Researcher: The target is a Mop domain-containing protein: MLEARLWMKKSDKNFLGKGRIELLENIREFGSIHAAAKVMKMSYKAAWDSVDAMNNLSEIPLVLKTSGGKGGGGTIITPKGEEVIAAFHNLQAKHQQFLDLFANSDDLLTIVQTLSRLSLKLSARNQLIGTISAISEDAVNVAIELTIKAADKIYSSITKNSYQELGLHLGESAIAIIKASSVLLSKTKPTIACENLLKGTIIQILSDTSNTEVTLELESKSTITATIANDAFEPLHLKINEEAYAFFKASNVILGV

The starting minibinder is: DKLTTVHEVIQYKGDKSRTIRLEIEFTDAVLTITASIIDSDGKVIAEQQIKFALDNMSDDDLN

Here is the predicted structure of the unmutated complex.
């Protein structure tokens, strides 16, 4: 038997949940906190306290009292309140995907590991695991070098704020994530101002009507995939088993630890 | 300044229960994802966490 819960916290305080969203929706429908509380069979004080708590945690109030209106003391949901309701419903749909995944597995440790990886899903992305081998700080940015299987090196550029909050250390395991569409190809070694340049052998070429996916095997035996528009790829005359160079900016590399 | 979404599933088997908790937390600079298994006594028996710099992310990455 399964039970499921979804809620949001803000500044470590309970902010939103199913009941609070229903309260906002009923305030919208019936025009007052009192009417909404009555429909939900909750005390006026409990409803008011919930509205007050939500408003205090939000930078912009979710609910406002209208003055001078007919019926005395009407209540409206603000544009921010409407955004919050819609965002929570989106989150409920994603929460259902989480429940569906869990229902299909008996091994909770495997589920936890799978969900941790799926946070960064998308098959159109390169994911390369390495060790932090150099950290170079500047006034604003920090350059992070990852070494992949004692061979290939990948560079990411992050802000000093991100670096400090992450608490990165030399020798730490990290993951680099690069969109396939951010990876450029050259037949020969280019002379360009670009932090990432990886030599590889083409092991796969897959074309559709507008784009071609090219997969390189690197020295580390890891792979990197580039997605290139057909009219940019075709003039290169690249074939499987040929050498090519993949390159991309350090600012195209998402860093995870 | 910290926003956290919490997903929980509570599985009951006989008199015992366990909770799978997924926490997704955003700060100004970092996304933290924590997955936990919690026993019926409230003890965390497995936990895995990964953090990402928000730098270089697009809206597609965050959905």
């Amino acid at each position: 038997m399964l039970e499921a819960r979804l809620w949001m916290k803000k500044s470590d305080k309970n902010f939103l949940g199913k009941g609070r969203i229903e309260l906002l929706e009923n305030i919208r429908e019936f025009g007052s906190i009192h009417a909404a509380a009555k429909v939900m069979k909750m005390s006026y004080k409990a409803a008011w306290d919930s509205v007050d708590a939500m408003n205090n945690l939000s930078e912009i109030p979710l609910v406002l009292k209208t003055s001078g209106g007919k019926g005395g003391g009407g209540t409206i949901i603000t544009p921010k309140g409407e955004e919050v309701i819609a965002a929570f419903h989106n989150l409920q749909a994603k929460h259902q995907q989480f429940l569906d995944l869990f229902a299909n597995s008996d091994d909770l440790l495997t589920i936890v590991q799978t969900l941790s990886r799926l946070s960064l899903k998308l098959s159109a992305r390169n994911q390369l695991i390495g060790t932090i081998s150099a950290i170079s700080e500047d006034a604003v940015n920090v350059a992070i070098e990852l070494t992949i299987k004692a061979a290939d090196k990948i560079y990411s550029s992050i802000t000093k704020n991100s670096y400090q909050e992450l608490g990165l250390h030399l020798g730490e395991s990290a993951i680099a994530i690069i969109k396939a569409s951010s990876v450029l190809l050259s037949k020969t070694k280019p002379t360009i101002a670009c932090e990432n340049l990886l030599k590889g052998t083409i092991i796969q070429i897959l074309s559709d009507t507008s784009n071609t996916e090219v997969t390189l095997e690197l020295e580390s035996k890891s792979t990197i995939t580039a997605t290139i528009a057909n009219d940019a790829f075709e003039p290169l005359h690249l074939k499987i088993n040929e050498e090519a160079y993949a390159f991309f900016k350090a600012s195209n590399v998402i860093l995870g630890v | 300044d910290k926003l956290t979404t919490v997903h929980e599933v509570i599985q009951y088997k006989g008199d015992k229960s366990r909770t799978i908790r997924l926490e997704i937390e955003f700060t100004d600079a970092v996304l933290t994802i924590t997955a936990s298994i919690i026993d019926s006594d409230g003890k965390v028996i497995a936990e895995q966490q990964i953090k990402f710099a928000l730098d270089n992310m697009s809206d597609d990455d965050l959905n």

How does it sit?

Modeller: Every complex here is modelled, so structures and binding outcomes alike are predictions, not measurements. The binder's first strand pairs with the target's N-terminal strand, setting binder His7 and Val9 against the helix bearing target Phe98. Its fourth strand pairs with target Leu255 and Val257, and the following loop reaches target Lys179 and Arg125.

Researcher: What about the binder swaps p.Glu8Arg/p.Ile20Leu?

Modeller: Binder Glu8 forms a salt bridge with target Arg5 and lies against Trp7; binder Ile20 touches target Phe102. The predicted loss is large, with no reliable placement. Repulsion between the arginines is plausible, but neither swap is isolated.

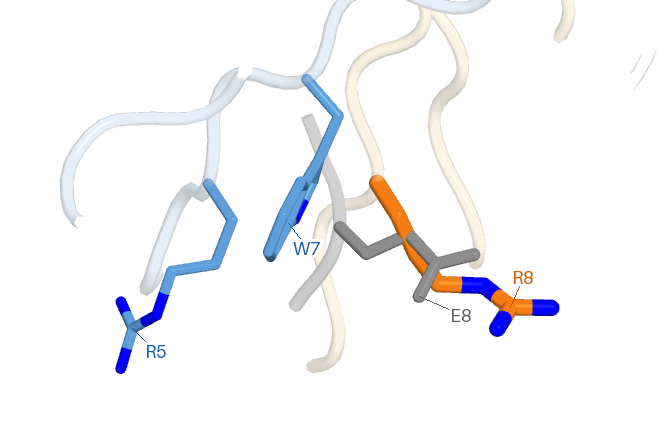
p.Glu8Arg beside target Arg5 and Trp7, with the old side chain gray, the new orange and target residues blue. In every panel, a dashed line is a polar contact in that particular model; the text counts only contacts that most of the models share.

Researcher: And p.Val9Leu/p.Ile37Val/p.Ser58Asp?

Modeller: Val9 sits among target Leu2, Phe98, Leu99 and Phe102. Binder Ile37 grazes target Leu108, and binder Ser58 hydrogen-bonds to target Lys179. This candidate scores above the start and becomes the incumbent. Leu9 keeps those hydrophobic neighbours, Val37 settles against Leu108, and Asp58 makes a salt bridge with Lys179. Fuller packing and charge pairing may both contribute.

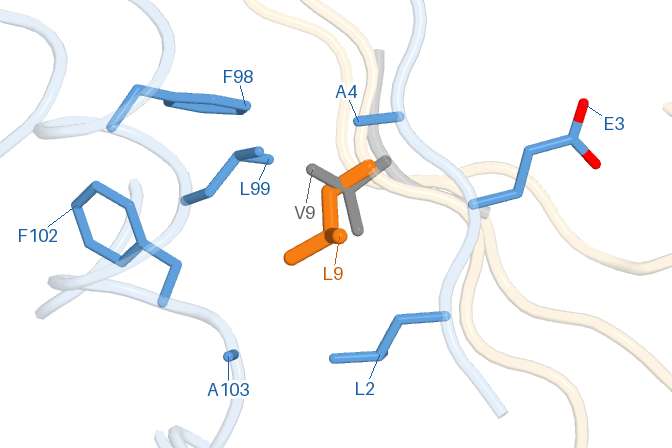
p.Val9Leu among target Leu2, Phe98, Leu99 and Phe102.

Researcher: How does p.Thr4Lys/p.Leu31Ser fare?

Modeller: Binder Thr4 pairs with and leans on target Lys9; binder Leu31 has no consistent target contact. Predicted binding is much weaker. Lys4 retains only the backbone pairing, and neighbouring binder residues lose contacts. Adjacent lysines may repel, while serine could undermine the binder's own packing.

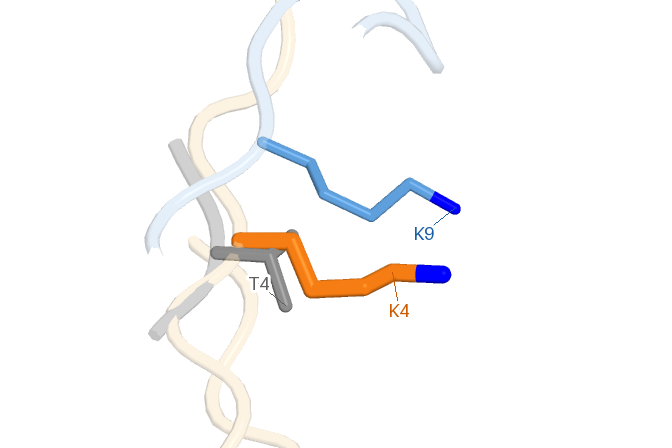
p.Thr4Lys beside target Lys9.

Researcher: What happens with p.Val6Ala/p.Val30Ile?

Modeller: Val6 rests on target Trp7, and binder Val30 on target Glu165 and Leu166. The candidate scores far below the incumbent. Both replacements keep their partners, though binder Asp1 and Thr5 lose contacts. Alanine may cover the tryptophan less well, but the contacts don't clearly explain the drop.

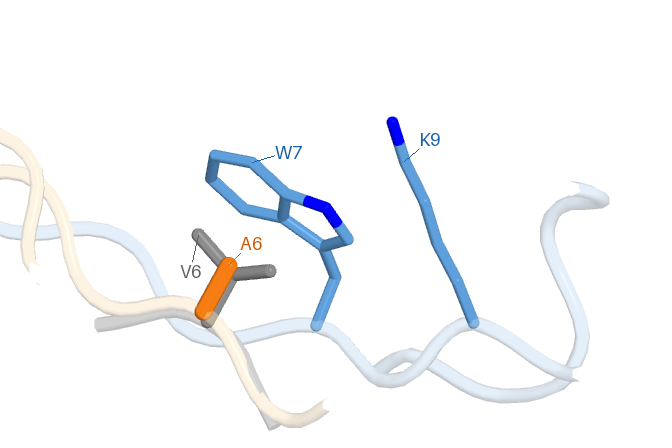
p.Val6Ala near target Trp7 and Lys9.

Researcher: What about p.Lys51Arg/p.Ala53Ser?

Modeller: These fourth-strand residues pair with target Val257 and Leu255 respectively, and the lysine touches target Leu166. There is a predicted gain, so both swaps carry forward. Arg51 adds a hydrogen bond to Leu166's backbone and packing against Val257; Ser53 hydrogen-bonds to target Ser162. Either might reinforce the strand pairing.

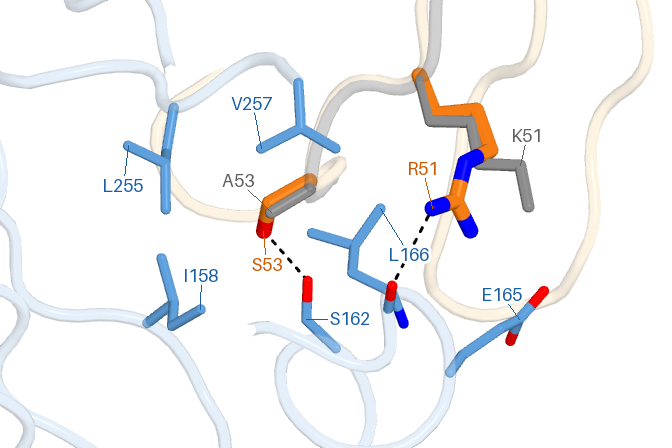
p.Lys51Arg/p.Ala53Ser with target Ser162, Leu166, Leu255 and Val257.

Researcher: And p.Gln49Arg/p.Ser53Ala?

Modeller: Gln49 only brushes target Val257, while Ser53 holds that bond to Ser162. Predicted binding is essentially unchanged, and the incumbent stays. Arg49 finds no lasting partner, and Ala53 loses the side-chain bond. That bond may matter little, or new contacts elsewhere, including binder Ile45 against target Leu108, may compensate.

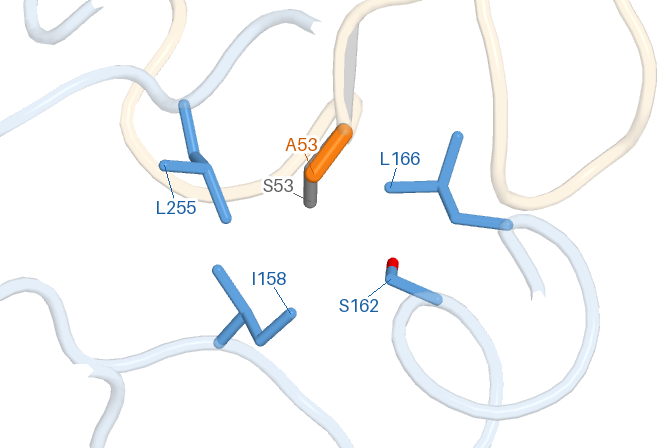
p.Ser53Ala near target Ser162 and Leu255.

Researcher: What comes of p.Ile10Leu/p.Arg51Ile/p.Asp58Tyr?

Modeller: Binder Ile10 contacts target Glu3 and Arg5, binder Arg51 holds target Leu166 and Val257, and binder Asp58 pairs with target Lys179. This is expected to be a much weaker binder, and its placement is uncertain. Removing a salt bridge and arginine's hydrogen bond together could be responsible.

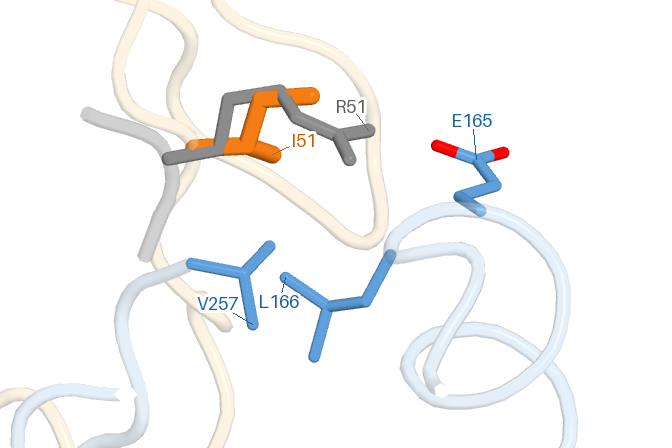
p.Arg51Ile beside target Glu165, Leu166 and Val257.

Researcher: How about p.Ala29Leu/p.Gln48Lys?

Modeller: Ala29, in a binder loop, nestles against target Asn161 and Ser162; binder Gln48 touches target Val112. A large predicted loss follows. Leu29 trades Ser162 for target Glu165, Lys48 disengages, and binder Leu9 loses both target phenylalanines. The bulkier loop residue may shift the binder, though the lysine could also contribute.

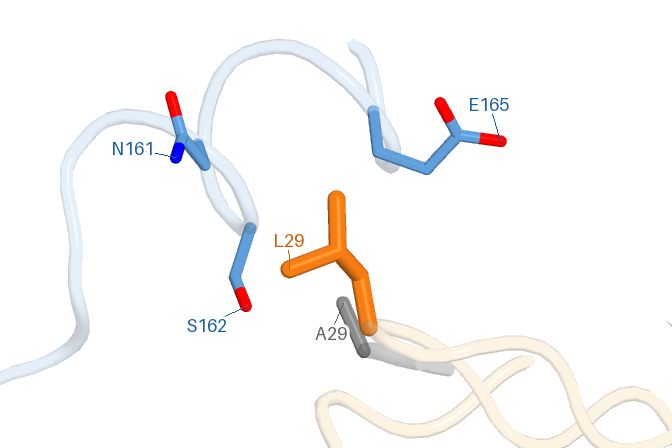
p.Ala29Leu with target Asn161, Ser162 and Glu165.

Researcher: And p.Ile45Gln/p.Ser53Ala?

Modeller: In the incumbent, Ile45 lacks a persistent target contact and Ser53 bonds to target Ser162. The candidate scores below it. Gln45 makes no stable contact, while Ala53 loses that bond and touches target Ile158. Since alanine was tolerated earlier, suspicion falls on glutamine, perhaps through poorer packing within the binder.

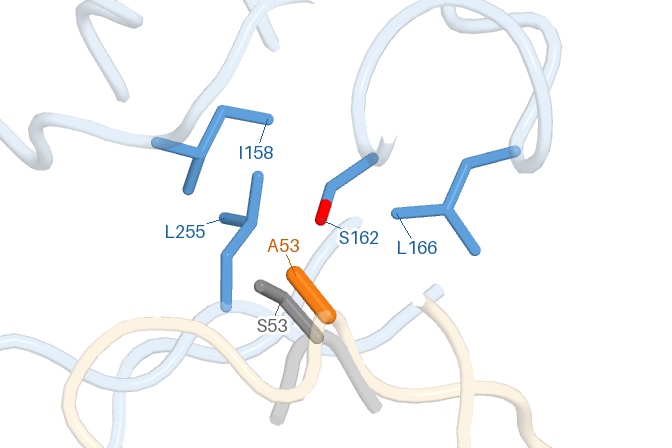
p.Ser53Ala near target Ile158 and Ser162.

Researcher: What does p.Lys2Arg/p.Glu23Ile/p.Ala29Gly do?

Modeller: Binder Lys2 and Glu23 form salt bridges with target Asp12 and Lys9 respectively; Ala29 meets target Asn161 and Ser162. Predicted binding is far weaker. Arg2 preserves its bridge, Ile23 cannot, and Gly29 exchanges packing for a backbone bond to Ser162. The missing charge pair and a floppier loop are both plausible causes.

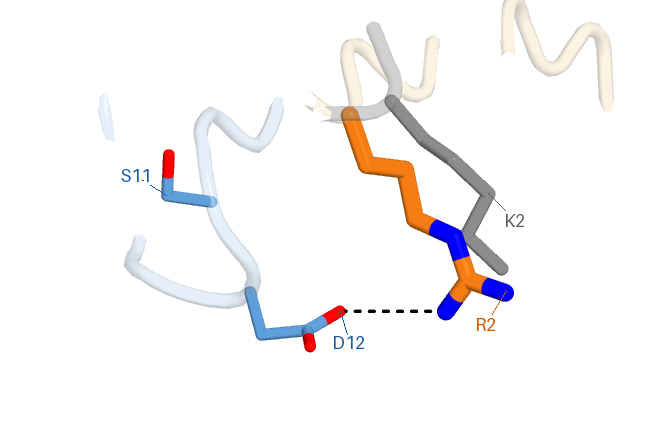
p.Lys2Arg beside target Ser11 and Asp12.

Researcher: What about p.Asp28Pro/p.Ala29Leu?

Modeller: Asp28 has no regular target partner, and Ala29 sits against target Asn161 and Ser162. The result is a predicted loss. Pro28 stays unengaged, Leu29 keeps only Asn161, and binder Thr27 lets go of target Glu165. This loop seems to suit alanine, although position 29 never changes alone.

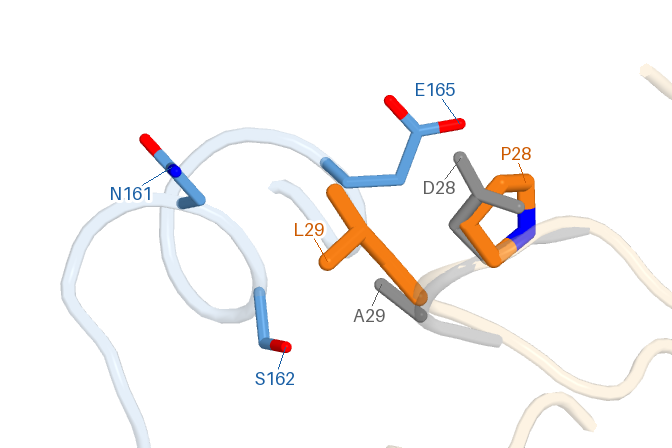
p.Asp28Pro/p.Ala29Leu near target Asn161, Ser162 and Glu165.

Researcher: And p.Ile33Gln/p.Arg51Lys?

Modeller: Ile33, on the third strand, skims target Leu115, Ser116 and Ser119; binder Arg51 bonds to target Leu166's backbone. This is expected to be a stronger binder and becomes the incumbent. Gln33 lightly meets target Leu118 and Ser119, while Lys51 loses arginine's extra contacts. Binder Arg18, Ile45 and Gln48 gain contacts with target Asp106, Leu108 and Ser116 respectively, though binder Val37 loosens from Leu108 and Gln48 leaves target Val112. The sheet may sit better along this helix, but neither swap can take sole credit.

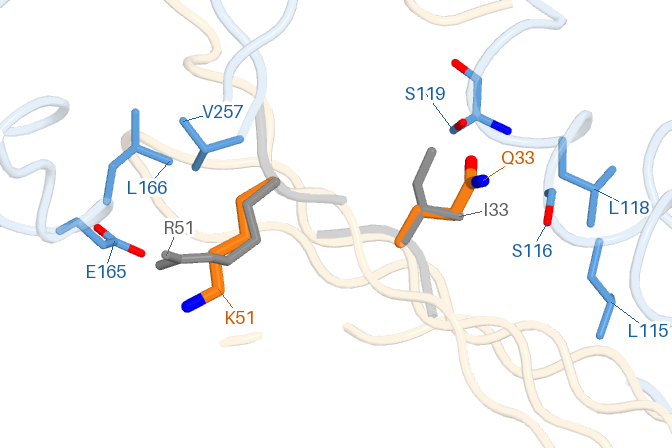
p.Ile33Gln/p.Arg51Lys with target Leu115, Leu118, Ser119, Leu166 and Val257.

Researcher: How does p.Glu8Gly/p.Tyr12Ala/p.Val37Tyr fare?

Modeller: Glu8 engages target Arg5 and Trp7, binder Tyr12 contacts target Met1 and Glu3, and binder Val37 grazes target Leu108, Ile111 and Leu115. It scores far below the incumbent, without a dependable bound arrangement. Stripping two side chains probably weakens the first strand's grip, and tyrosine may crowd the helix.

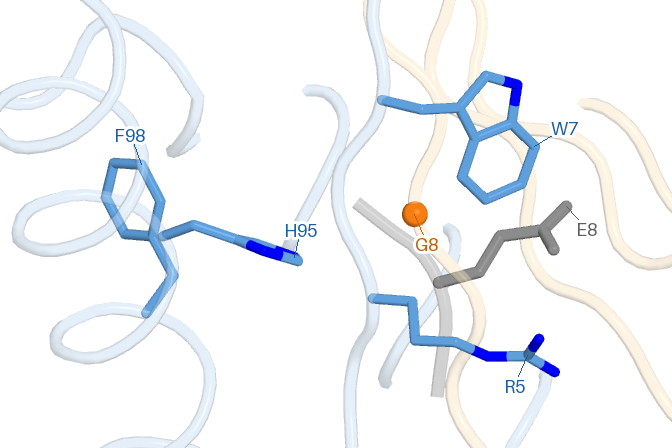
p.Glu8Gly with target Arg5, Trp7, His95 and Phe98.

Researcher: What happens with p.Lys2Leu/p.Ile50Arg?

Modeller: Lys2 pairs with target Asp12, and Ile50 rests against target Ser119. Predicted binding is weaker. Leu2 keeps its backbone pairing but loses the salt bridge, Arg50 makes only glancing contacts, and binder Lys51 slips off target Leu166. Lost charge pairing and looser packing may share the blame.

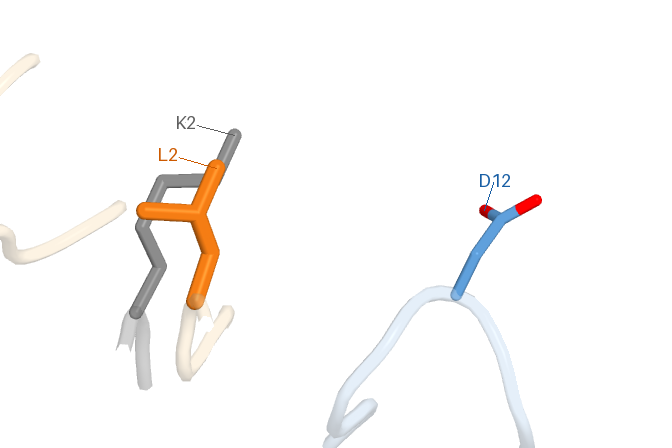
p.Lys2Leu beside target Asp12.

Researcher: And p.Lys51Arg/p.Leu54Lys?

Modeller: Lys51 contacts target Leu166 and Val257; binder Leu54 just reaches target Ser162. This gives a predicted loss. Arg51 regains its extra contacts and Lys54 remains peripheral, but binder Thr27 and Asp61 lose packing against target Glu165 and Ile254 respectively. Lys54 may disturb its loop, and arginine's additional bond appears to be no dependable advantage.

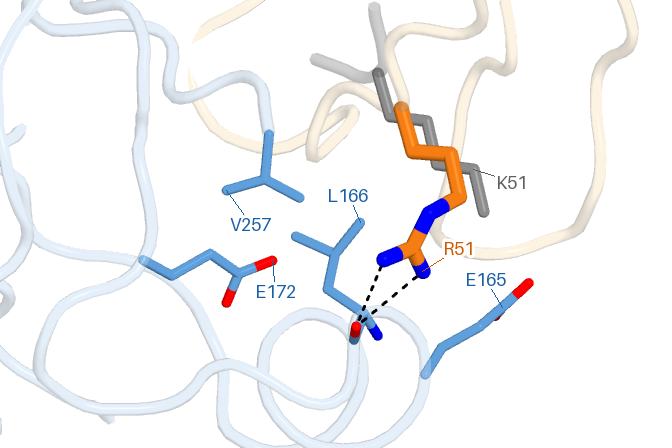
p.Lys51Arg near target Glu165, Leu166, Glu172 and Val257.

Researcher: Which design is best overall?

Modeller: The one carrying p.Val9Leu/p.Ile33Gln/p.Ile37Val/p.Ala53Ser/p.Ser58Asp. Its interface is confidently modelled, and predicted binding is much stronger than at the start.

Its sequence is: DKLTTVHELIQYKGDKSRTIRLEIEFTDAVLTQTASVIDSDGKVIAEQQIKFSLDNMDDDDLN

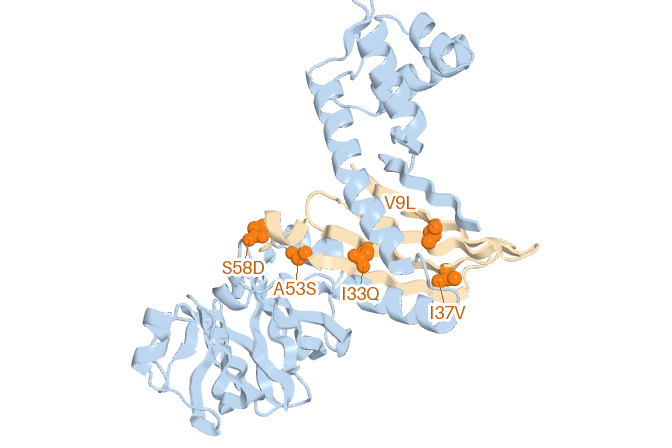
The final complex, with the target pale blue, the binder pale orange and side chains differing from the start as orange spheres.

Researcher: What does this target want from a binder?

Modeller: The predictions favor backbone pairing along both terminal target strands, through binder residues 2 to 12 and 51 to 53. They favor hydrophobic leucine at binder position 9 against target Phe98 and Phe102, and complementary charges: binder Lys2, Glu8, Glu23 and Asp58 facing target Asp12, Arg5, Lys9 and Lys179.

Elsewhere on the binder, they lean toward valine at 6, tyrosine at 12, alanine at 29, glutamine at 33, valine at 37 and a small residue at 53, with lysine or arginine at 51. Candidates fare worse with positive charges at 4 or 8, lost salt bridges, or leucine or glycine at 29. Because the swaps come in groups, each individual preference remains an inference.